# Side-chain replacements in a minibinder against LAMTOR3

The target was Ragulator complex protein LAMTOR3 from Decapoda.

Target sequence: MAEEMRRNLMELMKSTDDVLGIIVTDRDGVPILKVAEEEAPELGLRPTFISTFNIATDQAGKLGMGRNSRMVCVYGRYQVVHFNHLPMVVTVIASSVANTGQLLALDSQMAPLLASLTNVVDV

Starting binder: MKVIIILNFGGAPPGSDDPSVPGVVVIDANKATAKGVEPTEENRRIVRRIIVLAKRIAKVFEGN

Structure prediction before any mutation:
């Protein structure tokens, strides 16, 4: 069951150009599933760095525009994407050459994938 | 070092990075500017906190 969901995430990562890793966590940053290419910066997939994104998205929710559902941080070598699908959070690491809009659009594919994972987490 | 933060709120279309689109905010951390959000003092403080958090992550990726 968890192996099927890992495979589905791996297929999404491999079908999307320049994506290096995808990690699904709970709201506290505890890992649920992780897929990564060899090139992925391991430090960016650690819970402490993922929790930093969770804090940033919480701050964004205070801007009077509602809950922040998607965030991308564009850096020199990498881009980091954060999708807020509470009780789960998705973090995507991509290379700097990835199309930022395409990365944001990945969110449309997350709900079907997470639906299967939600059944596992709730049990 | 490049640090750009793009936020999507509410019904912003997936894939939108244009701050003229409702629900899209673009922050340039190096210029300390934010487009797509009201320039109130409270929002400026929130944006500064987001910038600090984003730069903390940048140190991990850019390597020192």
């Amino acid at each position: 069951m968890a192996e099927e969901m890992r495979r589905n995430l791996m297929e999404l990562m491999k079908s999307t150009d320049d994506v290096l890793g995808i990690i699904v966590t709970d709201r506290d940053g505890v890992p649920i599933l992780k897929v990564a290419e060899e090139e992925a910066p391991e430090l960016g997939l650690r819970p402490t760095f993922i929790s930093t994104f969770n804090i940033a998205t919480d701050q964004a929710g205070k801007l009077g525009m509602g809950r922040n559902s998607r965030m991308v941080c564009v850096y020199g070598r990498y881009q980091v994407v954060h999708f807020n699908h509470l009780p789960m959070v998705v973090t995507v690491i991509a290379s700097s050459v990835a199309n930022t809009g395409q990365l944001l659009a990945l969110d449309s594919q997350m709900a079907p994938l997470l639906a299967s994972l939600t059944n596992v987490v709730d049990v | 070092m490049k640090v750009i933060i793009i936020l999507n709120f509410g019904g912003a279309p997936p894939g939108s990075d244009d701050p003229s689109v409702p629900g899209v905010v673009v922050i340039d951390a190096n210029k300390a500017t934010a487009k797509g959000v009201e320039p109130t003092e409270e929002n400026r403080r929130i944006v500064r906190r987001i910038i600090v958090l984003a730069k903390r992550i940048a140190k991990v990726f850019e390597g020192n």

All structures and effects reported here came from computational predictions of the complex, and none was measured.

## 1. Valine in place of Ile57

Ile57, in the binder's helix, rested against target Thr52, Phe53 and Tyr75. Valine in its place was a probable wash for predicted binding, and the starting design was retained. Valine reached the same three residues, which suggested that isoleucine's extra carbon added little.

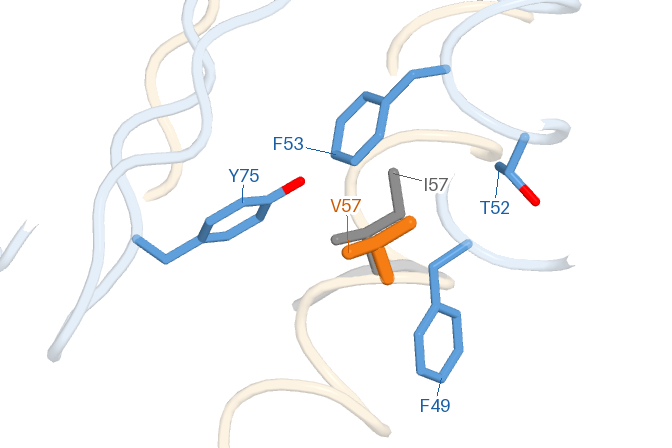
Valine (orange) in place of binder Ile57 (gray), with target Phe49, Thr52, Phe53 and Tyr75 (blue). Each close-up shows one of several predicted models, with close polar atoms joined by dashes; the text follows the consensus of the predictions, so the two can differ.

## 2. Threonine in place of Asp17

Asp17 lay in a binder loop and had no consistent contact with the target. With threonine there, predicted binding stayed put, and the replacement was set aside. Threonine met target Thr100, and binder Ile6 settled against target Val72, but neither contact brought a benefit in this design.

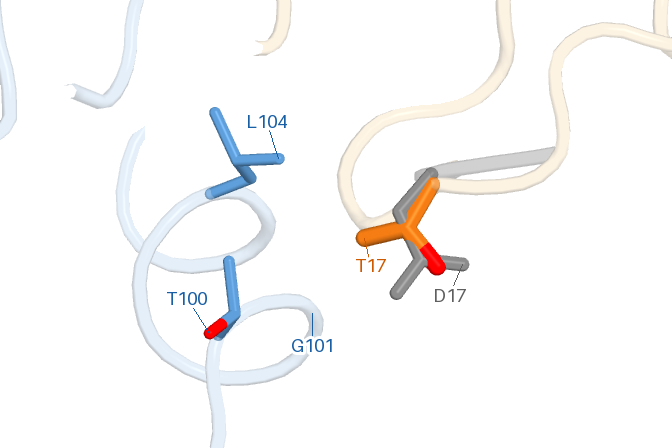
Threonine in place of binder Asp17, with target Thr100, Gly101 and Leu104.

## 3. Alanine in place of Ile57

This variant cut binder Ile57, the neighbor of target Thr52, Phe53 and Tyr75, back to a methyl group. The modelled interaction persisted essentially unaltered, so the starting design stood. Alanine touched target Phe49 and Phe53, while binder Glu62 added contact with target Arg77. Bulk at position 57 appeared dispensable.

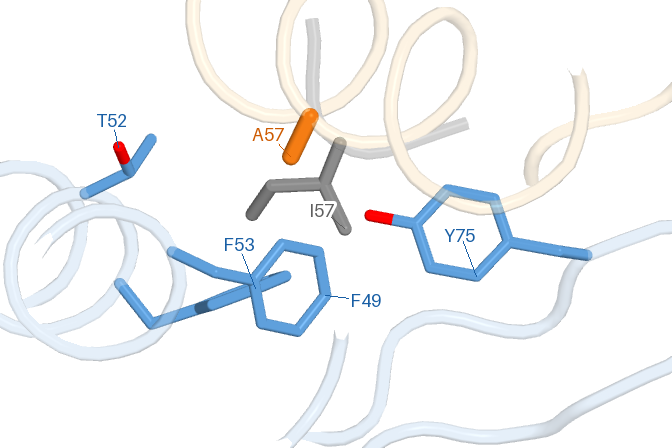
Alanine in place of binder Ile57, with target Phe49, Thr52, Phe53 and Tyr75.

## 4. Histidine in place of Asn8, leucine in place of both Val25 and Val60

Asn8, on the binder's first strand, hydrogen-bonded to target Asn68, Ser69 and Arg70. Val25, on its second strand, touched target Met65, and Val60, in its helix, met target Leu43 and Phe49. The variant's predicted engagement likely remained steady, and it was not kept.

Histidine preserved the hydrogen bonds and reached target Leu104. Despite their greater size, binder Leu25 and Leu60 only grazed target Leu63 and Leu43, respectively. Small gains and losses may have cancelled.

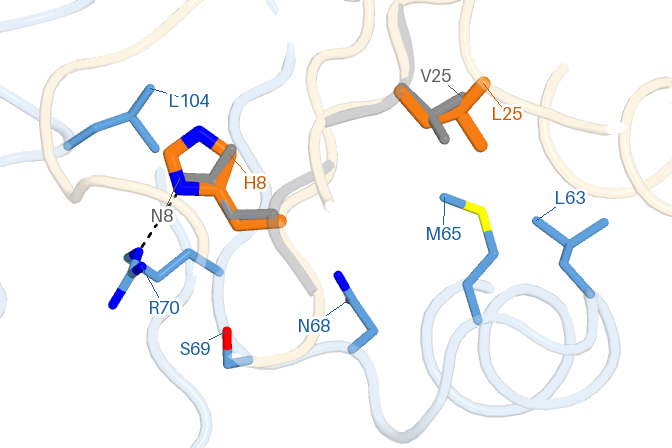
Histidine in place of binder Asn8 and leucine in place of Val25, with target Leu63, Met65, Asn68, Ser69, Arg70 and Leu104.

## 5. Aspartate in place of Met1, alanine in place of Ile57, isoleucine in place of Phe61

Binder Met1 had no stable target contact. In the binder's helix, Ile57 met target Thr52, Phe53 and Tyr75, and Phe61 lay against target Pro41, Gly44, Tyr75, Tyr78 and Val80. Together the replacements gave a large predicted improvement, and this variant became the best design so far.

Binder Ile61 contacted target Pro41, Phe49, Tyr75, Tyr78 and Ile93, while Ala57 met target Phe49 and Phe53, and Asp1 found no steady partner. Binder Glu62 gained packing against target Tyr75 and Arg77 and a hydrogen bond to the backbone of Tyr78. Smaller side chains may have seated the end of the helix better on this aromatic patch. However, Ala57 alone had been neutral and the other two were never tested singly, so no one replacement could be credited.

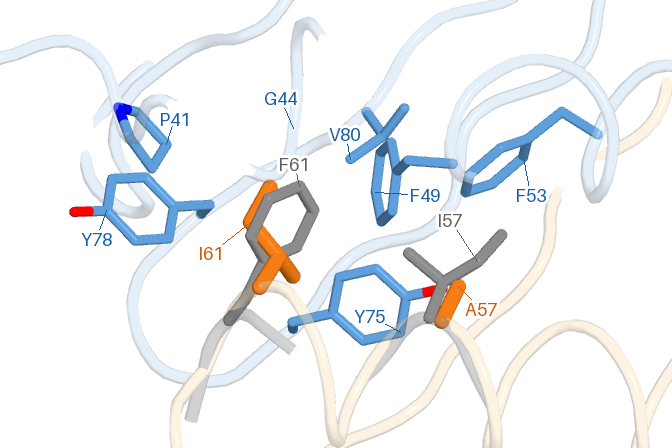
Isoleucine in place of binder Phe61 and alanine in place of Ile57, with target Pro41, Gly44, Phe49, Phe53, Tyr75, Tyr78 and Val80.

## 6. Isoleucine in place of Asn8, proline in place of Gly15, isoleucine in place of Val47

Binder Asn8 bonded to target Asn68, Ser69 and Arg70. The binder's loop residue Gly15 skimmed target Gly101, Leu104 and Ala105, and its helical Val47 brushed target Leu63. With all three replaced, computed binding held level, and none was carried forward.

Binder Ile8 lost one hydrogen bond to target Arg70 but kept its backbone bonds and reached target Leu104. Binder Ile47 sat more firmly on target Leu63, while Pro15 had no lasting contact. Position 8 seemed to work mainly through its backbone.

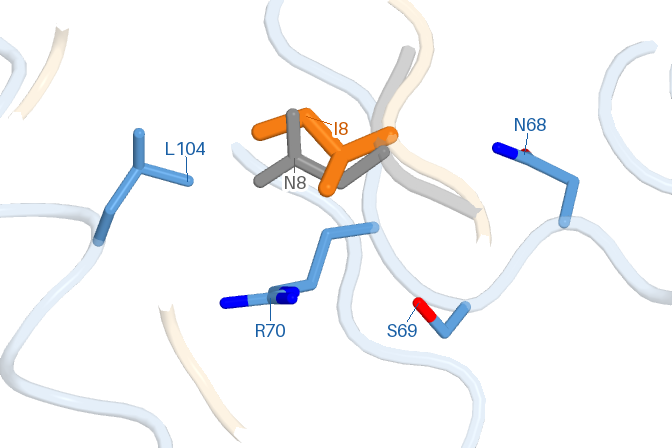
Isoleucine in place of binder Asn8, with target Asn68, Ser69, Arg70 and Leu104.

## 7. Glutamine in place of Asn8

This replacement lengthened the binder's amide side chain beside target Arg70 by one carbon. Once it was introduced, the predicted interaction was much the same, and asparagine stayed. Glutamine retained the bond to target Arg70 and the backbone pairing with Ser69 and Arg70, and also touched target Leu104. That again pointed to the backbone mattering more than the side chain.

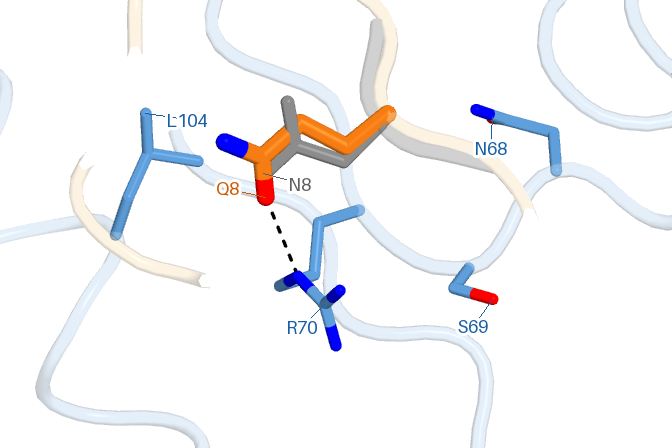
Glutamine in place of binder Asn8, with target Asn68, Ser69, Arg70 and Leu104.

## 8. Asparagine in place of both Phe9 and Leu53, arginine in place of Asn43

Phe9, in a binder loop, nestled among target Ala60, Met65, Arg67 and Asn68. On the binder's helix, Asn43 touched target Leu63, and Leu53 covered target Thr52, Ile55 and Ala56. This variant's engagement was expected to remain steady, and the best design so far did not change.

All three new residues hydrogen-bonded to the target's backbone: binder Asn9 to Ala60 and Gly66, binder Arg43 to Leu63, and binder Asn53 to Thr52. These bonds may have offset the reduced hydrophobic packing and two hydrogen bonds lost by binder Asn8.

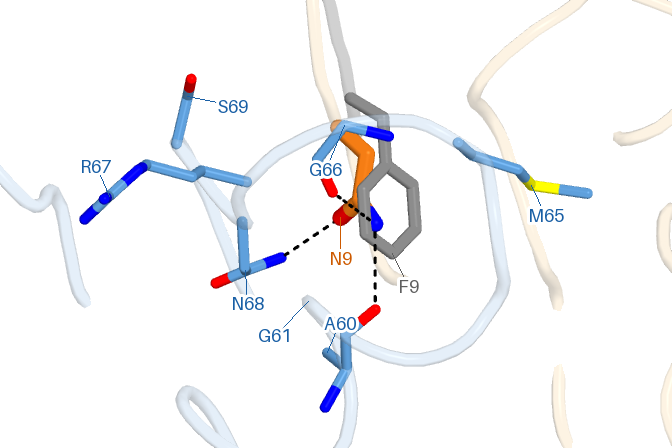
Asparagine in place of binder Phe9, with target Ala60, Met65, Gly66, Arg67 and Asn68.

## 9. Tryptophan in place of Pro14

Pro14, in a binder loop, leaned on target Arg70. Tryptophan was predicted to be a wash and was not adopted. It made only glancing contact with that arginine, so the large ring apparently found no pocket to fill.

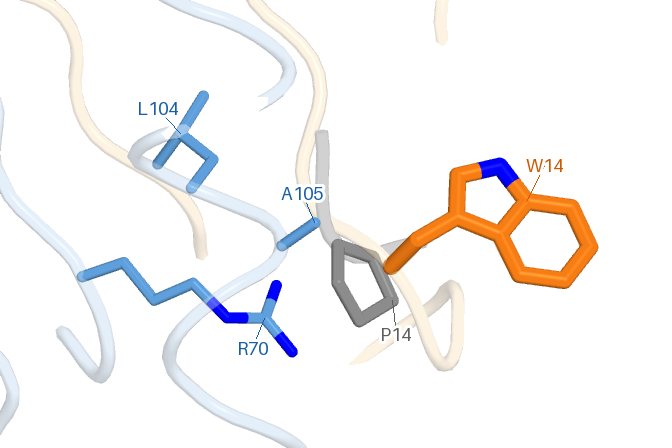
Tryptophan in place of binder Pro14, with target Arg70, Leu104 and Ala105.

## 10. Lysine in place of Ala58

Ala58, in the binder's helix, touched target Tyr75. With lysine there, predicted binding went up, and the variant became the best design so far.

Lysine met the same tyrosine, binder Glu62 gained packing against target Tyr78, and binder Arg49 lost its packing against target Gln59. Lysine's long chain and positive charge can both suit an aromatic ring, which may have explained the gain, although the contacts did not establish this.

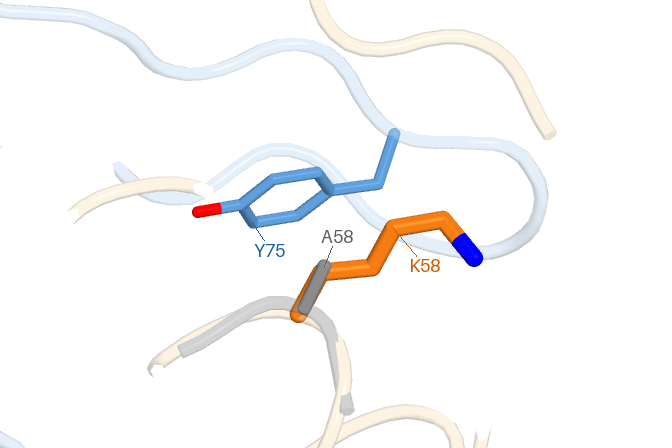
Lysine in place of binder Ala58, with target Tyr75.

## 11. Threonine in place of both Ile6 and Glu62, asparagine in place of Phe9

Ile6, on the binder's first strand, paired with target Val72, and binder Phe9 touched target Ala60, Met65, Arg67 and Asn68. Glu62, late in the binder's helix, hydrogen-bonded to the backbone of target Gly76, Arg77 and Tyr78. Once the replacements were introduced, the modelled interaction weakened, and they were dropped.

Binder Thr6 kept its contacts, and Asn9 bonded as it had in the neutral variant 8. Binder Thr62 lost steady contact altogether, and its neighbor Ile61 came away from target Tyr75. A short, uncharged side chain probably could not hold the target's backbone as glutamate had, but its share of the decline was not isolated.

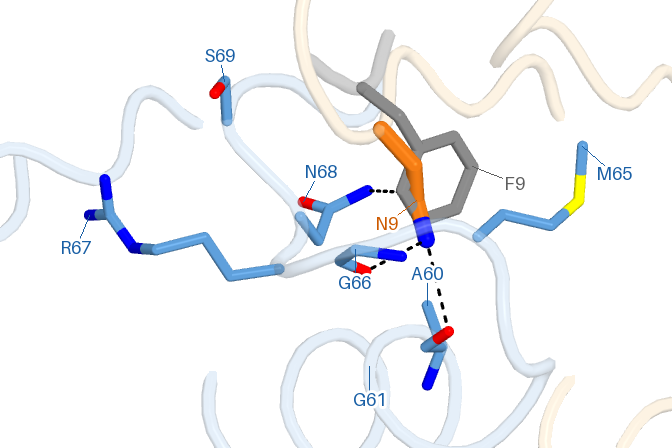
Asparagine in place of binder Phe9, with target Ala60, Gly61 and Met65 through Ser69.

## 12. Valine in place of Ile5

Ile5, on the binder's first strand, lay against target strand residues Met71 and Cys73. The valine variant's computed engagement likely remained steady, so isoleucine was kept. Valine preserved both contacts, plausibly because it too is hydrophobic, beta-branched and well suited to a strand.

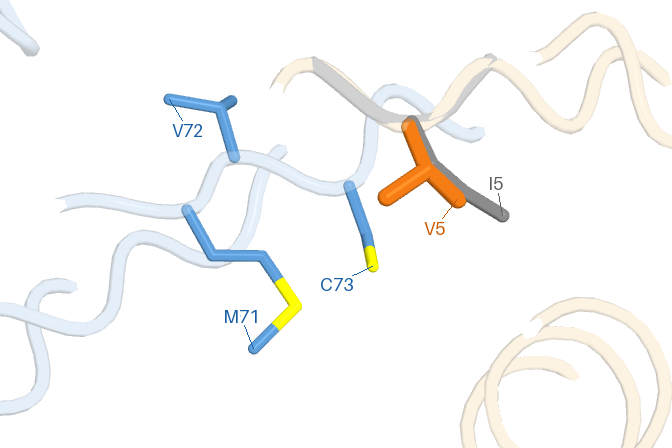
Valine in place of binder Ile5, with target Met71, Val72 and Cys73.

## 13. Asparagine in place of Gly15

Binder Gly15 lightly touched a target helix at Gly101, Leu104 and Ala105. Asparagine made no clear difference to predicted binding and was left out. It settled against target Gly101, and nearby hydrogen bonds shifted: binder Phe9 gained one to target Arg70, while binder Asn8 and Ala12 lost theirs to target Ser69 and Arg70, respectively. The exchange appeared roughly even.

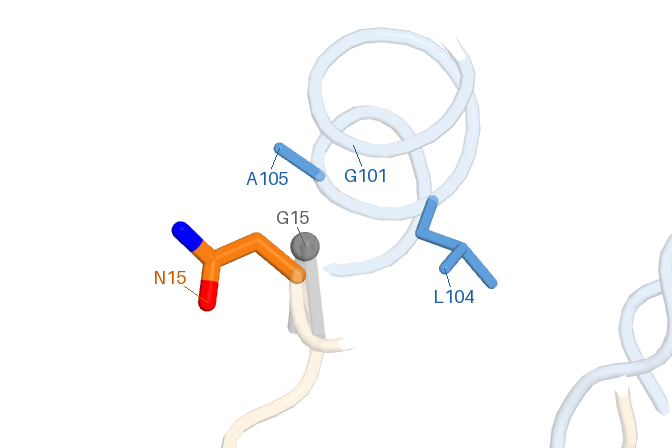
Asparagine in place of binder Gly15, with target Gly101, Leu104 and Ala105.

## 14. Tyrosine in place of Lys2

Lys2, ahead of the binder's first strand, rested on target Val74. With tyrosine there, modelled binding stayed put, and lysine remained. The ring only brushed target Val74, Tyr75 and Gly76, suggesting that this side chain contributed little.

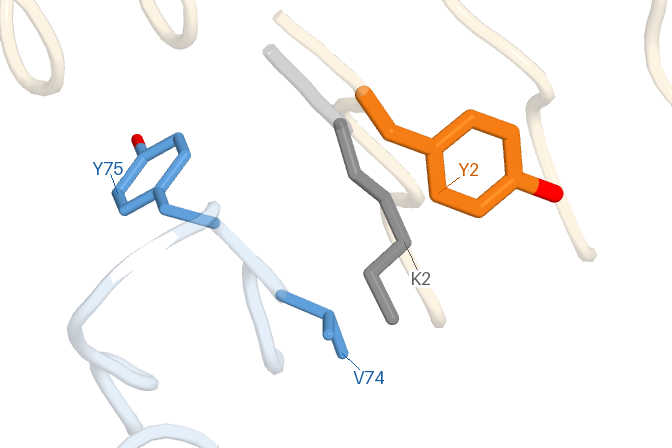
Tyrosine in place of binder Lys2, with target Val74 and Tyr75.

## 15. Glutamate in place of Ser16, phenylalanine in place of Asp17, tyrosine in place of Ile61

The binder's loop residues Ser16 and Asp17 both grazed target Leu104, with Asp17 also skimming target Thr100 and Gly101. Binder Ile61 sat against target Phe49, Tyr75 and Tyr78. With these replacements, the interaction was predicted to weaken, and the variant was discarded.

Binder Tyr61 gave up all three aromatic partners for target Gly44, Val80 and Ile93, bonding to the backbone of Gly44. Binder Ala57 also lost target Phe49. Binder Phe17 met target Gly101 and Leu104, and Glu16 had no steady partner. The bulky tyrosine may have unseated the helix, though the loop replacements could also have been responsible.

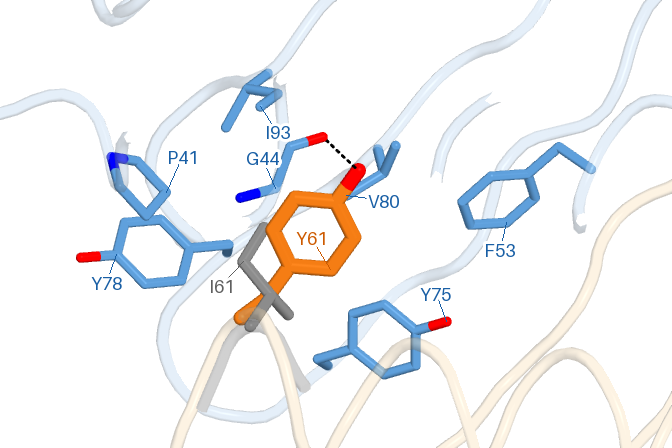
Tyrosine in place of binder Ile61, with target Gly44, Tyr75, Tyr78, Val80 and Ile93.

## 16. Threonine in place of Asp17

The replacement from variant 2 was repeated in the best design so far, where binder Asp17 now grazed target Thr100, Gly101 and Leu104. The variant's predicted engagement likely intensified, and threonine was carried forward.

Threonine rested on target Thr100, and binder Arg49 regained its packing against target Gln59. A small, uncharged side chain may have suited the surface around Thr100 once the other replacements were present. The same threonine contact had brought nothing earlier, however, so contacts alone did not explain the difference.

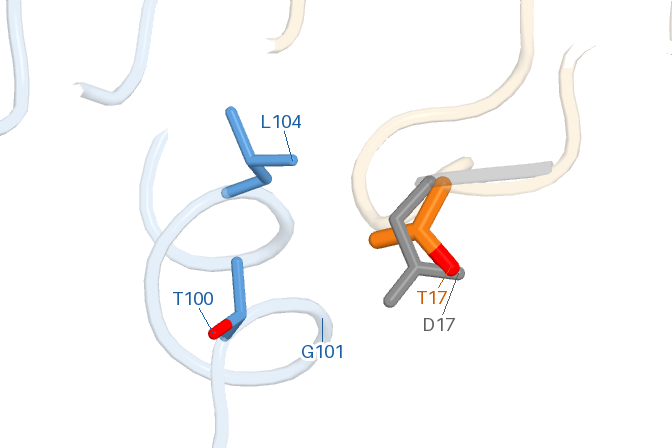
Threonine in place of binder Asp17, with target Thr100, Gly101 and Leu104.

## 17. Valine in place of Asn43

Asn43, in the binder's helix, touched target Leu63. Valine was a probable wash in the predictions and was not retained. It met the same leucine, while binder Val37 lost contact with that residue, perhaps cancelling any benefit of a more hydrophobic side chain.

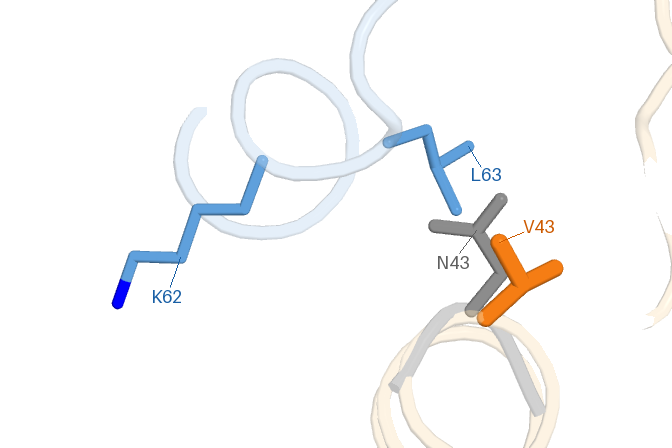
Valine in place of binder Asn43, with target Lys62 and Leu63.

## 18. Serine in place of Val60

Val60, in the binder's helix, lay against target Leu43 and Phe49. With serine there, expected binding hardly moved, and valine stayed. Serine only skimmed both residues, and binder Ile61 lost contact with target Tyr75. As with leucine in variant 4, close packing at position 60 seemed unnecessary.

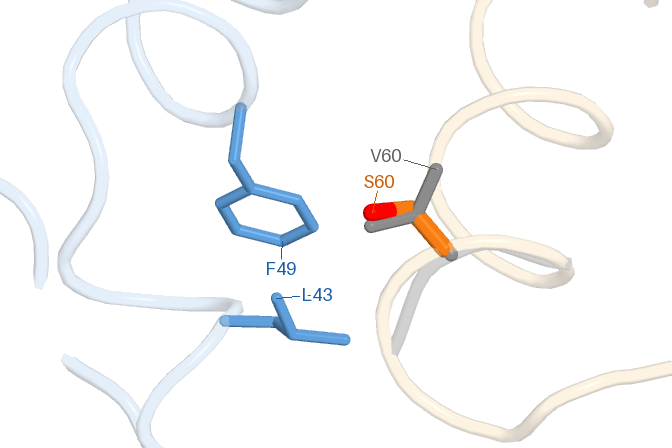
Serine in place of binder Val60, with target Leu43 and Phe49.

## The final design and what the target favored

Variant 16 was the best overall and was predicted to bind far better than the start. It carried aspartate in place of Met1, threonine in place of Asp17, alanine in place of Ile57, lysine in place of Ala58 and isoleucine in place of Phe61.

Final binder: DKVIIILNFGGAPPGSTDPSVPGVVVIDANKATAKGVEPTEENRRIVRRIIVLAKRAKKVIEGN

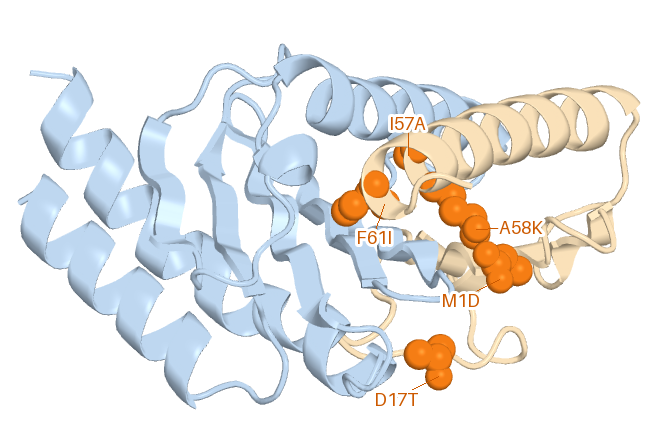
The final complex, with the target pale blue, the binder pale orange and the side chains that differ from the start as orange spheres.

The predictions favored a strand and a helix working together, in an interface modelled with confidence. Binder positions 4, 6 and 8 paired backbone to backbone with target Val74, Val72, Arg70 and Ser69, and position 8 accepted varied side chains. Aliphatic residues at binder positions 5 and 7 covered target Met71, Cys73 and Ala60. Binder Ile46, Ile50 and Leu53 followed the target helix from Thr52 to Leu63. Polar residues at binder positions 9, 43 and 53 were tolerated together when they bonded to the target's backbone.

At the end of the binder's helix, the favored combination was a small residue at 57, lysine at 58 against target Tyr75, isoleucine at 61 among the target's aromatic rings, and glutamate at 62 holding the backbone of target Gly76 through Tyr78. Only binder Lys58 and Thr17 improved predicted binding as single replacements, and Thr17 did so only in the later design. Larger residues at binder positions 2, 14 and 15 brought no predicted gain. The predictions argued against tyrosine at 61 and threonine at 62, with the caution that each was tested only alongside other replacements.